Substitutions in a nanobody directed at an AraC-type arabinose-binding/dimerisation domain-containing protein from Paenibacillus

Target sequence: MNFHQLIPLVPLIDHIQTGSSSVAIESSPAKYQLIIVRQGHLTLNWDGHEPIICSQAYACHPDQGDYTLQVPRTKTVDYVIITYTMLPLEHIWTLQGHLTTLSEIKIHYMLD

Starting nanobody, numbered sequentially along the chain: DVQLVESGGGLVQAGGSLGLSCAASGTIDNLYGMGWYRQAPGKQREMVATSYSNGRLKYADSAKGRFTISRDNAKNTVYLQMNSLKPEDTAVYYCNYAKRVTEGIAEIYWGQGTQVTVSS

Predicted structure:
């Protein structure tokens, strides 16, 4: 019986931040973010990488490093940043990228 | 809350040098970092150099070896010395002040920008 079959994964929400302005986000080991855009669109910028345009939801992985969330200067943006930890910490959690279909069900579950 | 005044932009020939400065005023607290971003026409705003409150410096690959960021904490001022300028460095350069609001997250205040134009 392997280790993964015996240990359930539990998300623990550290912080929920709402906002409409640009922010800088410092990466930390085992700290994950879900970026949920409620109105408008924004970009996620990692140094040395193409900007990612997000109009729905994006899962940030700490291995991506520090980034900025940048909002357009002339448009209204409303977003939520959910910072969470997955337990047990030794388990590999790989969720990363746009969340536009099946992951929307998971996001709704986490917010409720 | 935080106001930023940039200066030093202008027109310079390729291979030349230019120094930028940016003074912060207002509610100066909870500094995470001050830095310089740039935006060329039709492109996204990109980091050039950042001076963090803990003394760490970070440079974009395109800036390494040519640009030097420094900060005077007594004047709440950040500087960018740009050497060996290339036409691709042409952009509006924005100063920022990142103010920590919670662990790991800082709100970014932007200046109005200063134009740097490098002619060939």
């Amino acid at each position: 019986m392997n280790f993964h079959q015996l240990i359930p994964l539990v998300p623990l929400i550290d912080h929920i931040q709402t906002g409409s302005s640009s922010v800088a986000i410092e990466s930390s080991p085992a700290k994950y973010q879900l970026i949920i855009v409620r109105q408008g669109h924004l970009t996620l910028n990692w140094d040395g990488h193409e900007p990612i345009i997000c109009s729905q939801a994006y899962a940030c992985h700490p291995d991506q490093g520090d980034y900025t969330l940048q909002v357009p200067r002339t448009k209204t943006v409303d977003y939520v940043i959910i910072t969470y930890t997955m337990l047990p910490l030794e388990h590999i959690w790989t969720l990363q990228g746009h969340l536009t279909t099946l992951s929307e069900i998971k996001i709704h579950y986490m917010l409720d | 809350d935080v106001q930023l005044v940039e200066s030093g932009g202008g027109l310079v020939q390729a291979g030349g040098s230019l120094g930028l400065s940016c003074a912060a005023s207002g509610t100066i607290d909870n500094l995470y970092g001050m830095g310089w971003y740039r935006q060329a026409p039709g492109k996204q705003r990109e980091m050039v150099a950042t001076s963090y409150s803990n003394g760490r410096l970070k440079y974009a690959d395109s800036a390494k070896g040519r640009f030097t960021i420094s900060r005077d904490n007594a004047k709440n001022t950040v500087y960018l010395q740009m050497n060996s300028l290339k036409p691709e460095d042409t952009a509006v350069y924005y100063c920022n002040y990142a103010k920590r609001v919670t662990e790991g997250i800082a709100e970014i205040y932007w200046g109005q920008g200063t134009q740097v134009t490098v002619s060939s």

All structures and binding effects described here come from computational prediction, and none has been measured.

Candidate 1. The predicted outcome of Y32N with E107D for engagement of the target is a large loss. In the parent sequence, Tyr32 of CDR1 rests against target Glu26, and Glu107 of CDR3 hydrogen-bonds to target Ser21. Both replacements are shorter and may fall short of these loop residues, although the candidate cannot be placed reliably on the target. The parent sequence is retained.

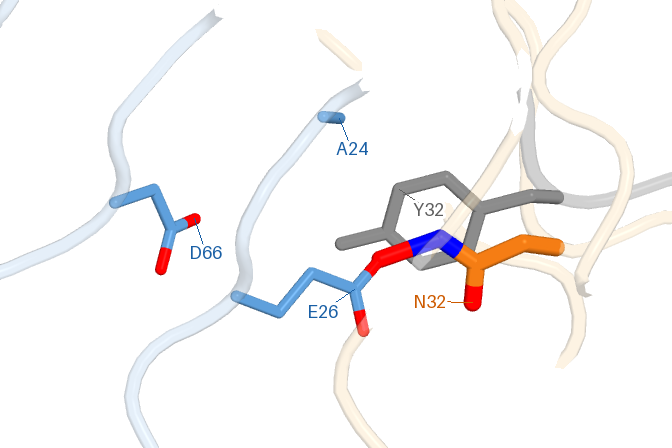
Y32N near target Ala24, Glu26 and Asp66, with the old side chain gray, the new one orange and target residues blue. Each close-up shows one of several predicted models, with close polar atoms joined by dashes; the description keeps to bonds found in a majority of the models.

Candidate 2. Upon R56E and G104F, the complex is predicted to form much less readily. Arg56 of CDR2 has a salt bridge to target Asp66, which charge reversal could turn into repulsion. Gly104 of CDR3 shares a backbone hydrogen bond with target Glu26, and phenylalanine adds a rigid ring there. No dependable binding arrangement emerges, and neither substitution is kept.

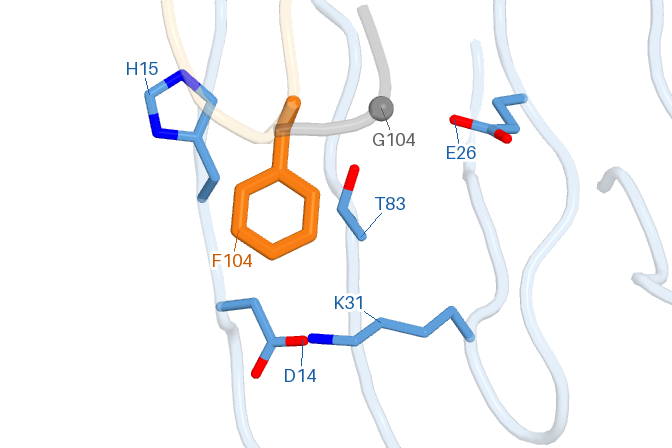
G104F, superposed on the parent complex, near target His15, Glu26 and Lys31.

Candidate 3. If the binder takes on G104K and E107L, its predicted engagement with the target will likely be impaired. Leucine cannot reproduce the side-chain hydrogen bond from binder Glu107 to target Ser21. Lysine might complement target Glu26, the backbone partner of binder Gly104, but the placement is too uncertain to establish this. The parent sequence stands.

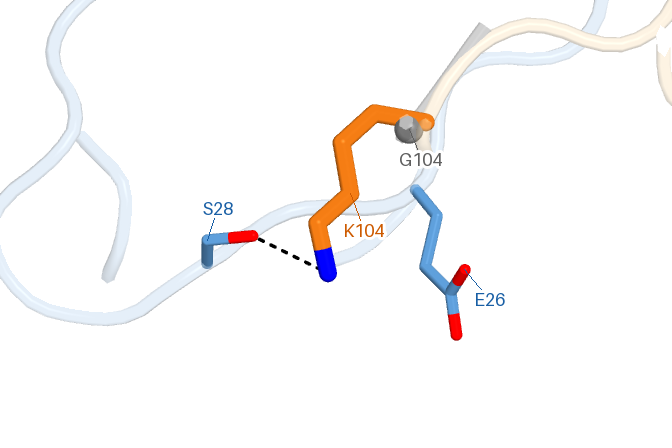
G104K beside target Glu26 and Ser28.

Candidate 4. For T102G with I105L, both in CDR3, the computed outcome is a large loss. Binder Thr102 only grazes target His15 and Gln17, while Ile105 lies against target Val23. Glycine may loosen the loop, and leucine moves the side-chain branch outward, possibly spoiling the fit. With no reliable model of the complex, these remain conjectures. Both are discarded.

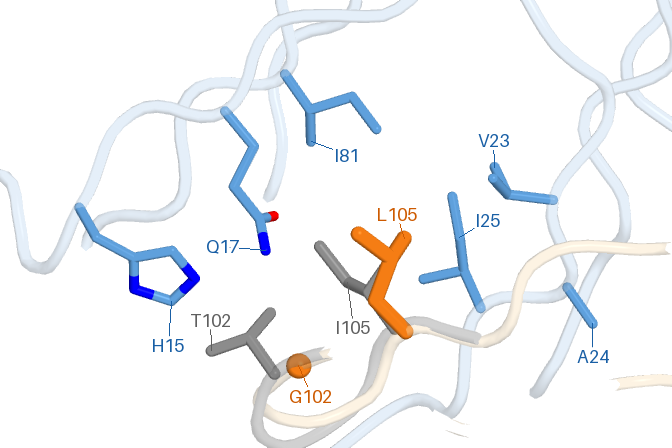
I105L and T102G among target His15, Gln17, Val23 and Ile81.

Candidate 5. Upon G104F and I105M, the modelled complex forms far less readily and has no well-defined geometry. The parent sequence uses these neighbors to hold the backbone of target Glu26 and the side chain of target Val23. Methionine is hydrophobic but more flexible than isoleucine. Phe104 has now appeared in two unfavorable pairs, though never alone, and the parent sequence is unchanged.

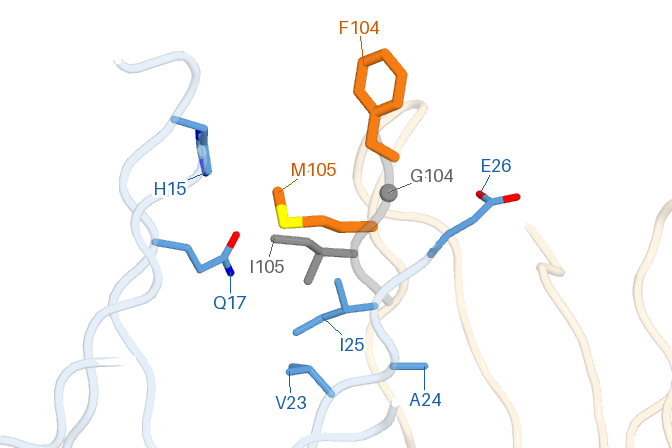
I105M and G104F, superposed on the parent complex, near target Val23, Ile25 and Glu26.

Candidate 6. With Y32L and I105V, engagement is expected to be severely impaired. Leucine removes the aromatic ring that binder Tyr32 sets against target Glu26, and valine trims a carbon from the binder residue covering target Val23. Reduced surface contact is a plausible cause, but the candidate's position on the target is unresolved. Neither substitution is carried forward.

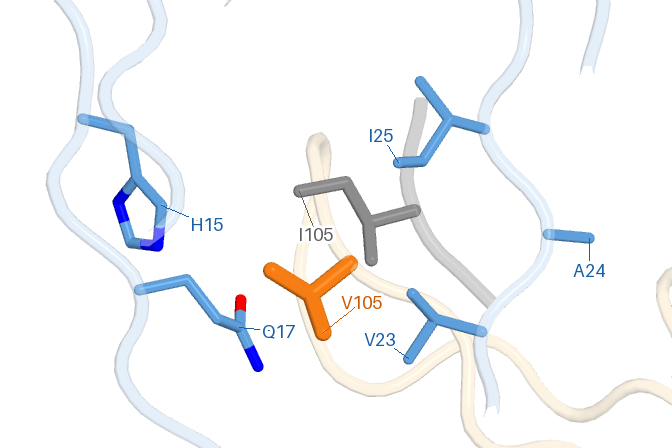
I105V, superposed on the parent complex, near target Gln17, Val23 and Ile25.

Candidate 7. The predicted outcome of Y32R with G104L is an improvement. Binder Leu104 preserves the backbone hydrogen bond to target Glu26 and adds side-chain contact with target Glu26, Ser28 and Lys31, whose aliphatic portions can accommodate a nonpolar neighbor. Binder Arg32 only brushes target Ala24 and Glu26, although its charge suits the latter. The added packing may explain the gain, but the two effects are not separated. This candidate becomes the parent sequence.

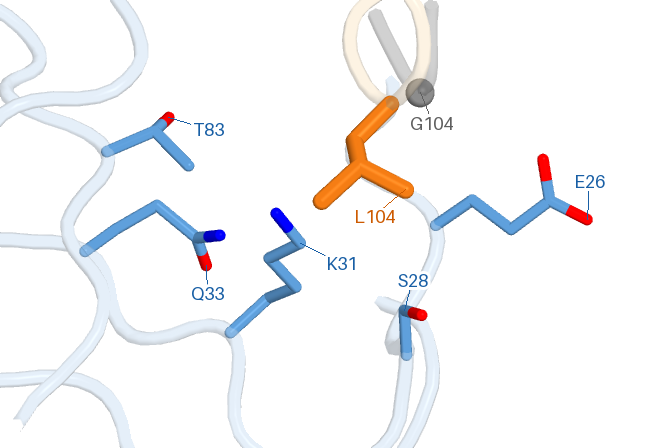
G104L with target Glu26, Ser28 and Lys31.

Candidate 8. Upon A98E and V101I in CDR3, the complex is predicted to form much more readily. Binder Ala98 has no persistent target contact, and Glu98 barely reaches target Ala24. Binder Ile101, like the valine before it, only skims target Gln17. Elsewhere, binder Glu107 settles against target Ser21. These small changes do not explain so large a gain, and an effect on loop conformation is one possibility. Both substitutions enter the parent sequence.

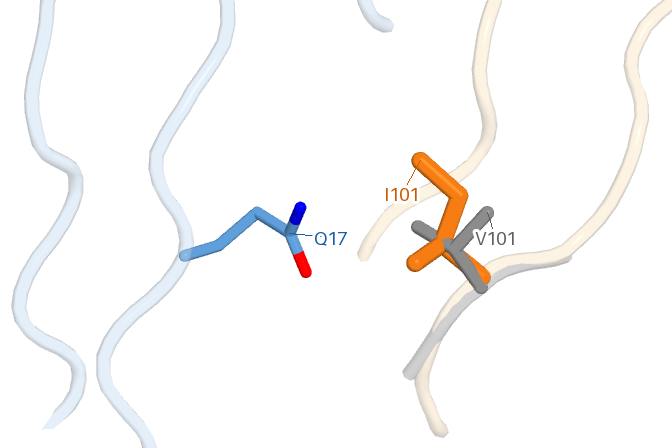
V101I next to target Gln17.

Candidate 9. If the binder takes on L104I and I108H, its modelled engagement is greatly impaired. In the parent sequence, CDR3 residue Ile108 makes a backbone hydrogen bond to target Ser22 and nestles against target Ser22, Val23, Ala24 and Thr68. The binder now shifts: Ile104 leaves the target Glu26 loop for target Leu95, Gln96 and Gly97, and His108 meets target Ile92, Trp93 and Thr94. The relocation suggests a poorer fit at the original site. The parent sequence is kept.

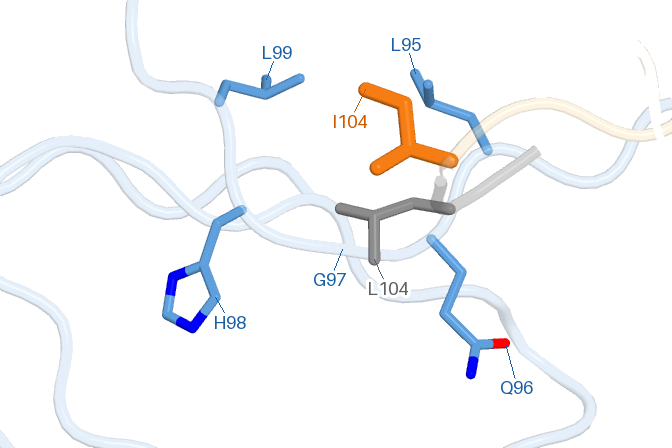
L104I near target Leu95, Gln96 and Gly97, with the parent binder superposed on the candidate complex.

Candidate 10. The computed outcome of I105E with I108E is a large loss. Binder Ile105 now contacts target Gln17, Val23 and Ile81, while Ile108 covers target Ser22 to Ala24 and Thr68. Burying two carboxylates against these uncharged, partly hydrophobic surfaces would probably cost hydration without supplying a salt bridge. No credible complex is obtained, and both isoleucines stay.

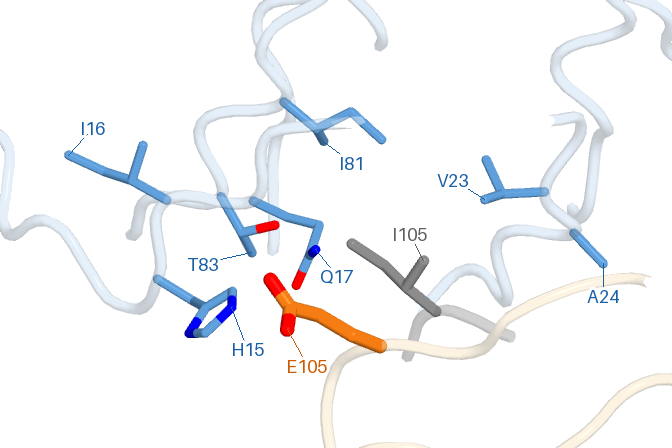
I105E, superposed on the parent complex, near target Gln17, Val23 and Ile81.

Candidate 11. Upon R32H and I105N, the complex is expected to form far less readily. Binder Arg32 has a salt bridge to target Glu26 in the current parent sequence, which a shorter, mostly neutral histidine is unlikely to sustain. Asparagine at binder position 105 would put a polar amide against target Val23 and Ile81. The candidate finds no reliable orientation and is set aside.

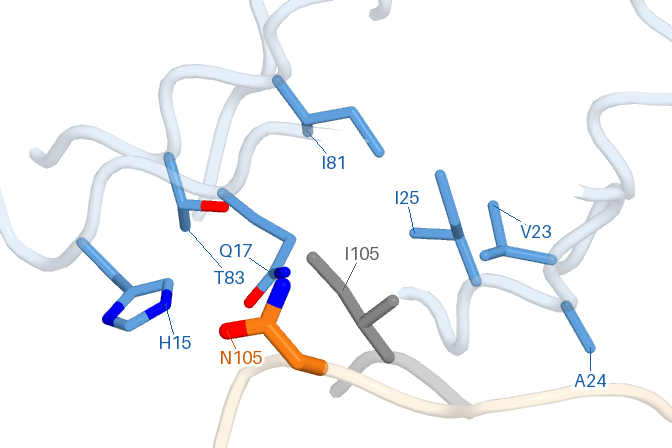
I105N, superposed on the parent complex, near target Val23, Ile25 and Ile81.

Candidate 12. With L104K and E107W, predicted engagement is strongly impaired. Binder Lys104 keeps the backbone hydrogen bond and gains a salt bridge to target Glu26, but lacks leucine's contacts with target Ser28 and Lys31. Binder Trp107 gives up the hydrogen bond to target Ser21 and leans on target Val23, which loses its contact with binder Ile105. The new charge pair apparently cannot offset these losses, so the parent sequence remains.

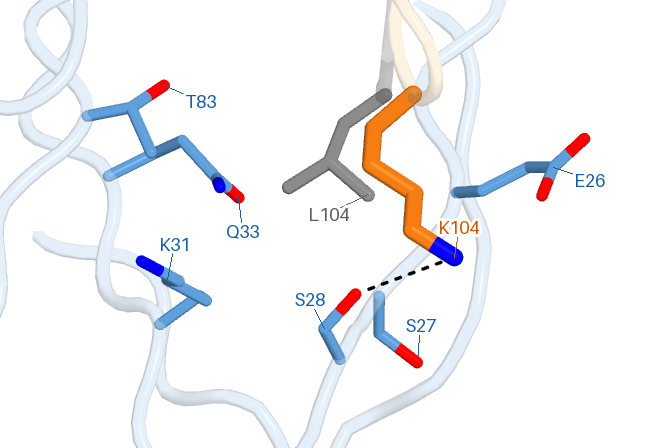
L104K beside target Glu26, Ser28 and Lys31.

Candidate 13. The modelled outcome of A106T with E107I is a large loss. In CDR3, Thr106 retains alanine's backbone hydrogen bond to target Ala24, but Ile107 loses the hydrogen bond to target Ser21 and makes only glancing contacts. Binder Arg32 and Lys58 also lose salt bridges to target Glu26 and Asp47, respectively, and framework Gln44 parts from target Pro51. The disturbance thus seems to spread beyond CDR3. Neither substitution is adopted.

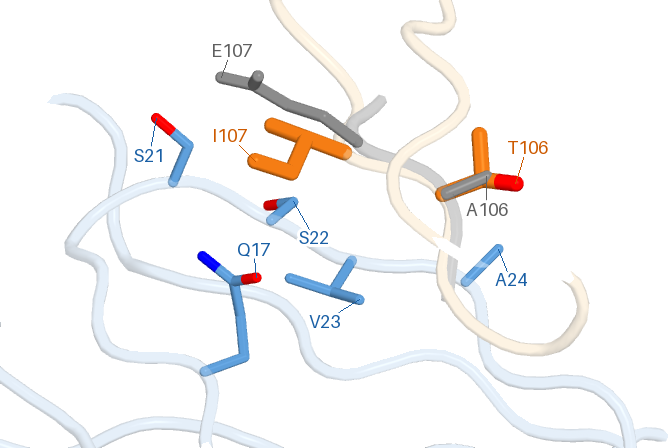
E107I and A106T along target Ser21 to Ala24.

Candidate 14. Upon L104K and I105W, the predicted complex forms much less readily. Binder Trp105 keeps isoleucine's partners, adds target Ile25 and hydrogen-bonds to target Gln17, while binder Arg32 gains packing against target Glu26. Binder Lys104 holds target Glu26 but again lacks contact with target Ser28 and Lys31. That deficit, shared with candidate 12, may matter, as may the bulk of tryptophan; extra contacts do not ensure a better fit. The parent sequence is retained.

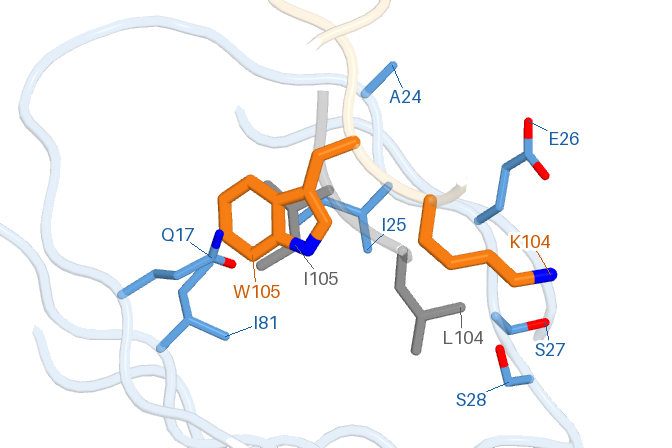
I105W and L104K near target Gln17, Ile25, Glu26 and Ile81.

Candidate 15. If the binder takes on R100K and I108L, its engagement is predicted to be enhanced. Leu108 reproduces isoleucine's backbone hydrogen bond and packing, whereas Lys100 of CDR3 drops arginine's faint contact with target Glu26. Binder Arg56 takes over the salt bridge to target Glu26 from Arg32, which now simply lies against it. Near target Asp47, binder Lys58 loses its salt bridge and binder Glu46 brings a like charge. These mixed changes do not clearly explain the gain. Both substitutions join the parent sequence.

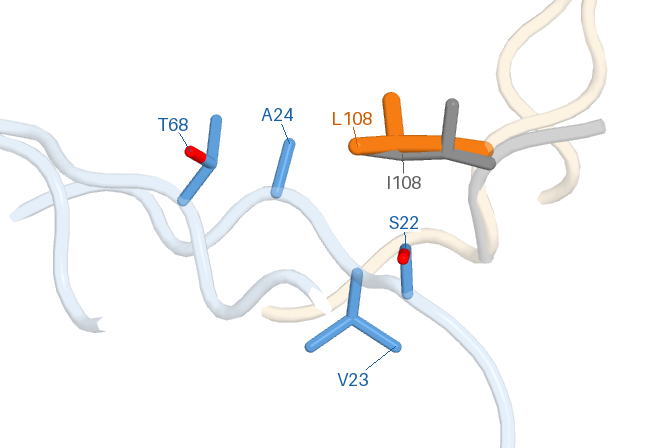
I108L with target Ser22, Val23, Ala24 and Thr68.

Candidate 16. The predicted outcome of T102S with L108Q is a large loss. Binder Ser102 touches target His15 as threonine does. Binder Gln108 preserves the contacts with target Ser22 to Ala24 but loses target Thr68, suggesting that an amide fills this site less well than leucine. Binder Arg32 gains bonds to target Ala24 and Glu26, but framework Gln44 and Asp61 separate from target Thr43 and Asp47, respectively. The candidate is dropped.

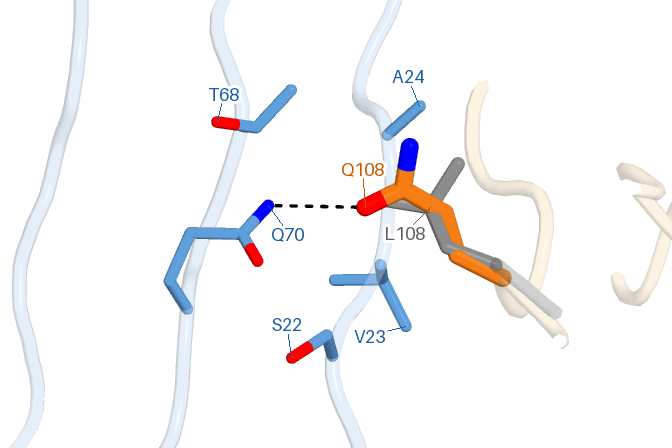
L108Q near target Ser22, Ala24 and Thr68.

Candidate 17. Upon E98W and A106L, the complex is computed to form far less readily. Both binder positions adjoin target Ala24, Glu98 marginally and Ala106 through a backbone hydrogen bond. Larger side chains may crowd this close approach, a reading compatible with A106T, but the modelled placement is too doubtful to confirm it. The parent sequence stands.

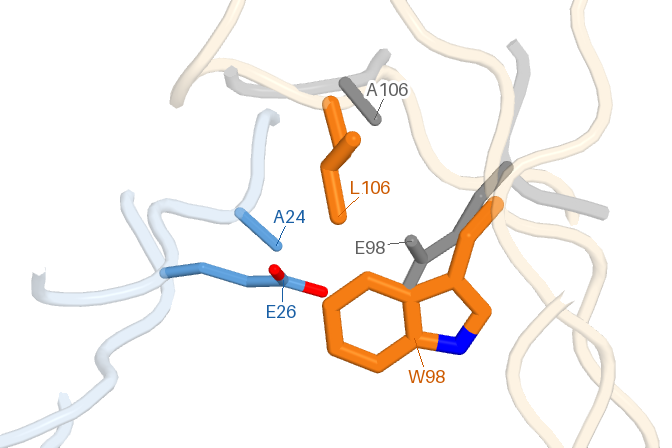
A106L and E98W near target Ala24 and Glu26.

Candidate 18. With K58R and L108N, engagement is expected to be greatly impaired. Lys58 of CDR2 now forms a salt bridge with target Asp66, and arginine conserves the necessary charge. Asparagine replaces the hydrophobic side chain spanning target Ser22 to Ala24 and Thr68, making it the likelier cause, although no trustworthy structure is available to show this. Neither substitution is kept.

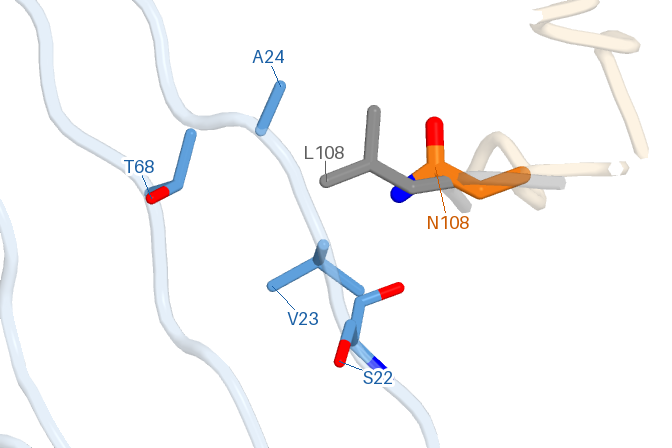
L108N, superposed on the parent complex, near target Ser22 to Ala24 and Thr68.

Candidate 19. The computed outcome of I101Y with L108R is a large loss. Tyrosine adds bulk where binder Ile101 now rests against target Gln17. Arginine introduces a long, charged side chain where binder Leu108 meets only uncharged target residues, including Val23 and Thr68. Either could disturb the fit, and the binding geometry is indeterminate. The parent sequence is unchanged.

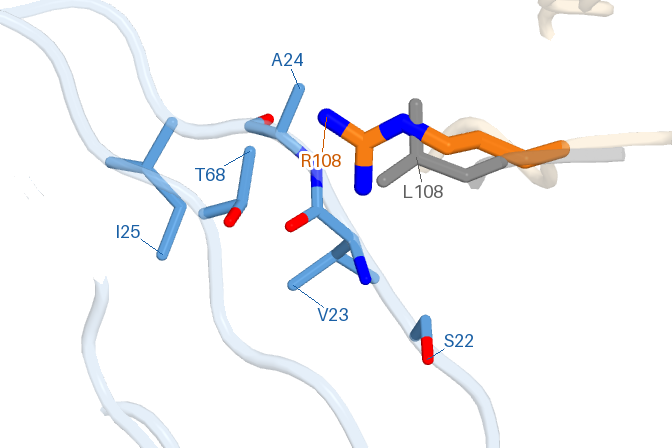
L108R, superposed on the parent complex, near target Ser22 to Ile25 and Thr68.

Candidate 15 is the best design overall, carrying Y32R, A98E, R100K, V101I, G104L and I108L. Its interface is modelled with confidence, and it is predicted to engage the target far better than the starting nanobody.

Final sequence: DVQLVESGGGLVQAGGSLGLSCAASGTIDNLRGMGWYRQAPGKQREMVATSYSNGRLKYADSAKGRFTISRDNAKNTVYLQMNSLKPEDTAVYYCNYEKKITELIAELYWGQGTQVTVSS

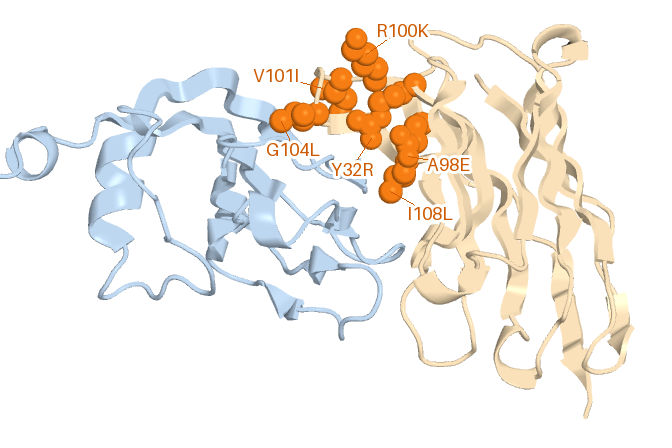
The whole final complex, with the target pale blue, the binder pale orange and side chains that differ from the start as orange spheres.

The predictions favor a CDR3 that runs along the target as a paired strand, with binder residues 104, 106 and 108 making backbone hydrogen bonds to target Glu26, Ala24 and Ser22, respectively. Medium-sized aliphatic side chains appear to suit this pairing: Leu104 against the target loop bearing Ser28 and Lys31, Ile105 over target Val23, Ile25 and Ile81, and leucine or isoleucine at 108 reaching target Thr68. They also favor a small Ala106, and Glu107 as the hydrogen-bond partner of target Ser21.

Around this core, the favored design sets binder Ile101 and Thr102 against target Gln17 and His15, and basic Arg32, Arg56 and Lys58 near acidic target Glu26 and Asp66. Framework Tyr37, Gln44, Arg45, Asp61 and Trp110 extend the contact surface.

The predictions argue against polar or charged side chains at binder position 108, phenylalanine or lysine at 104, added bulk at 106, and every tested replacement of Ile105 or Glu107. Because all substitutions come in pairs, these preferences are inferred from recurring patterns, and no single residue's contribution is established.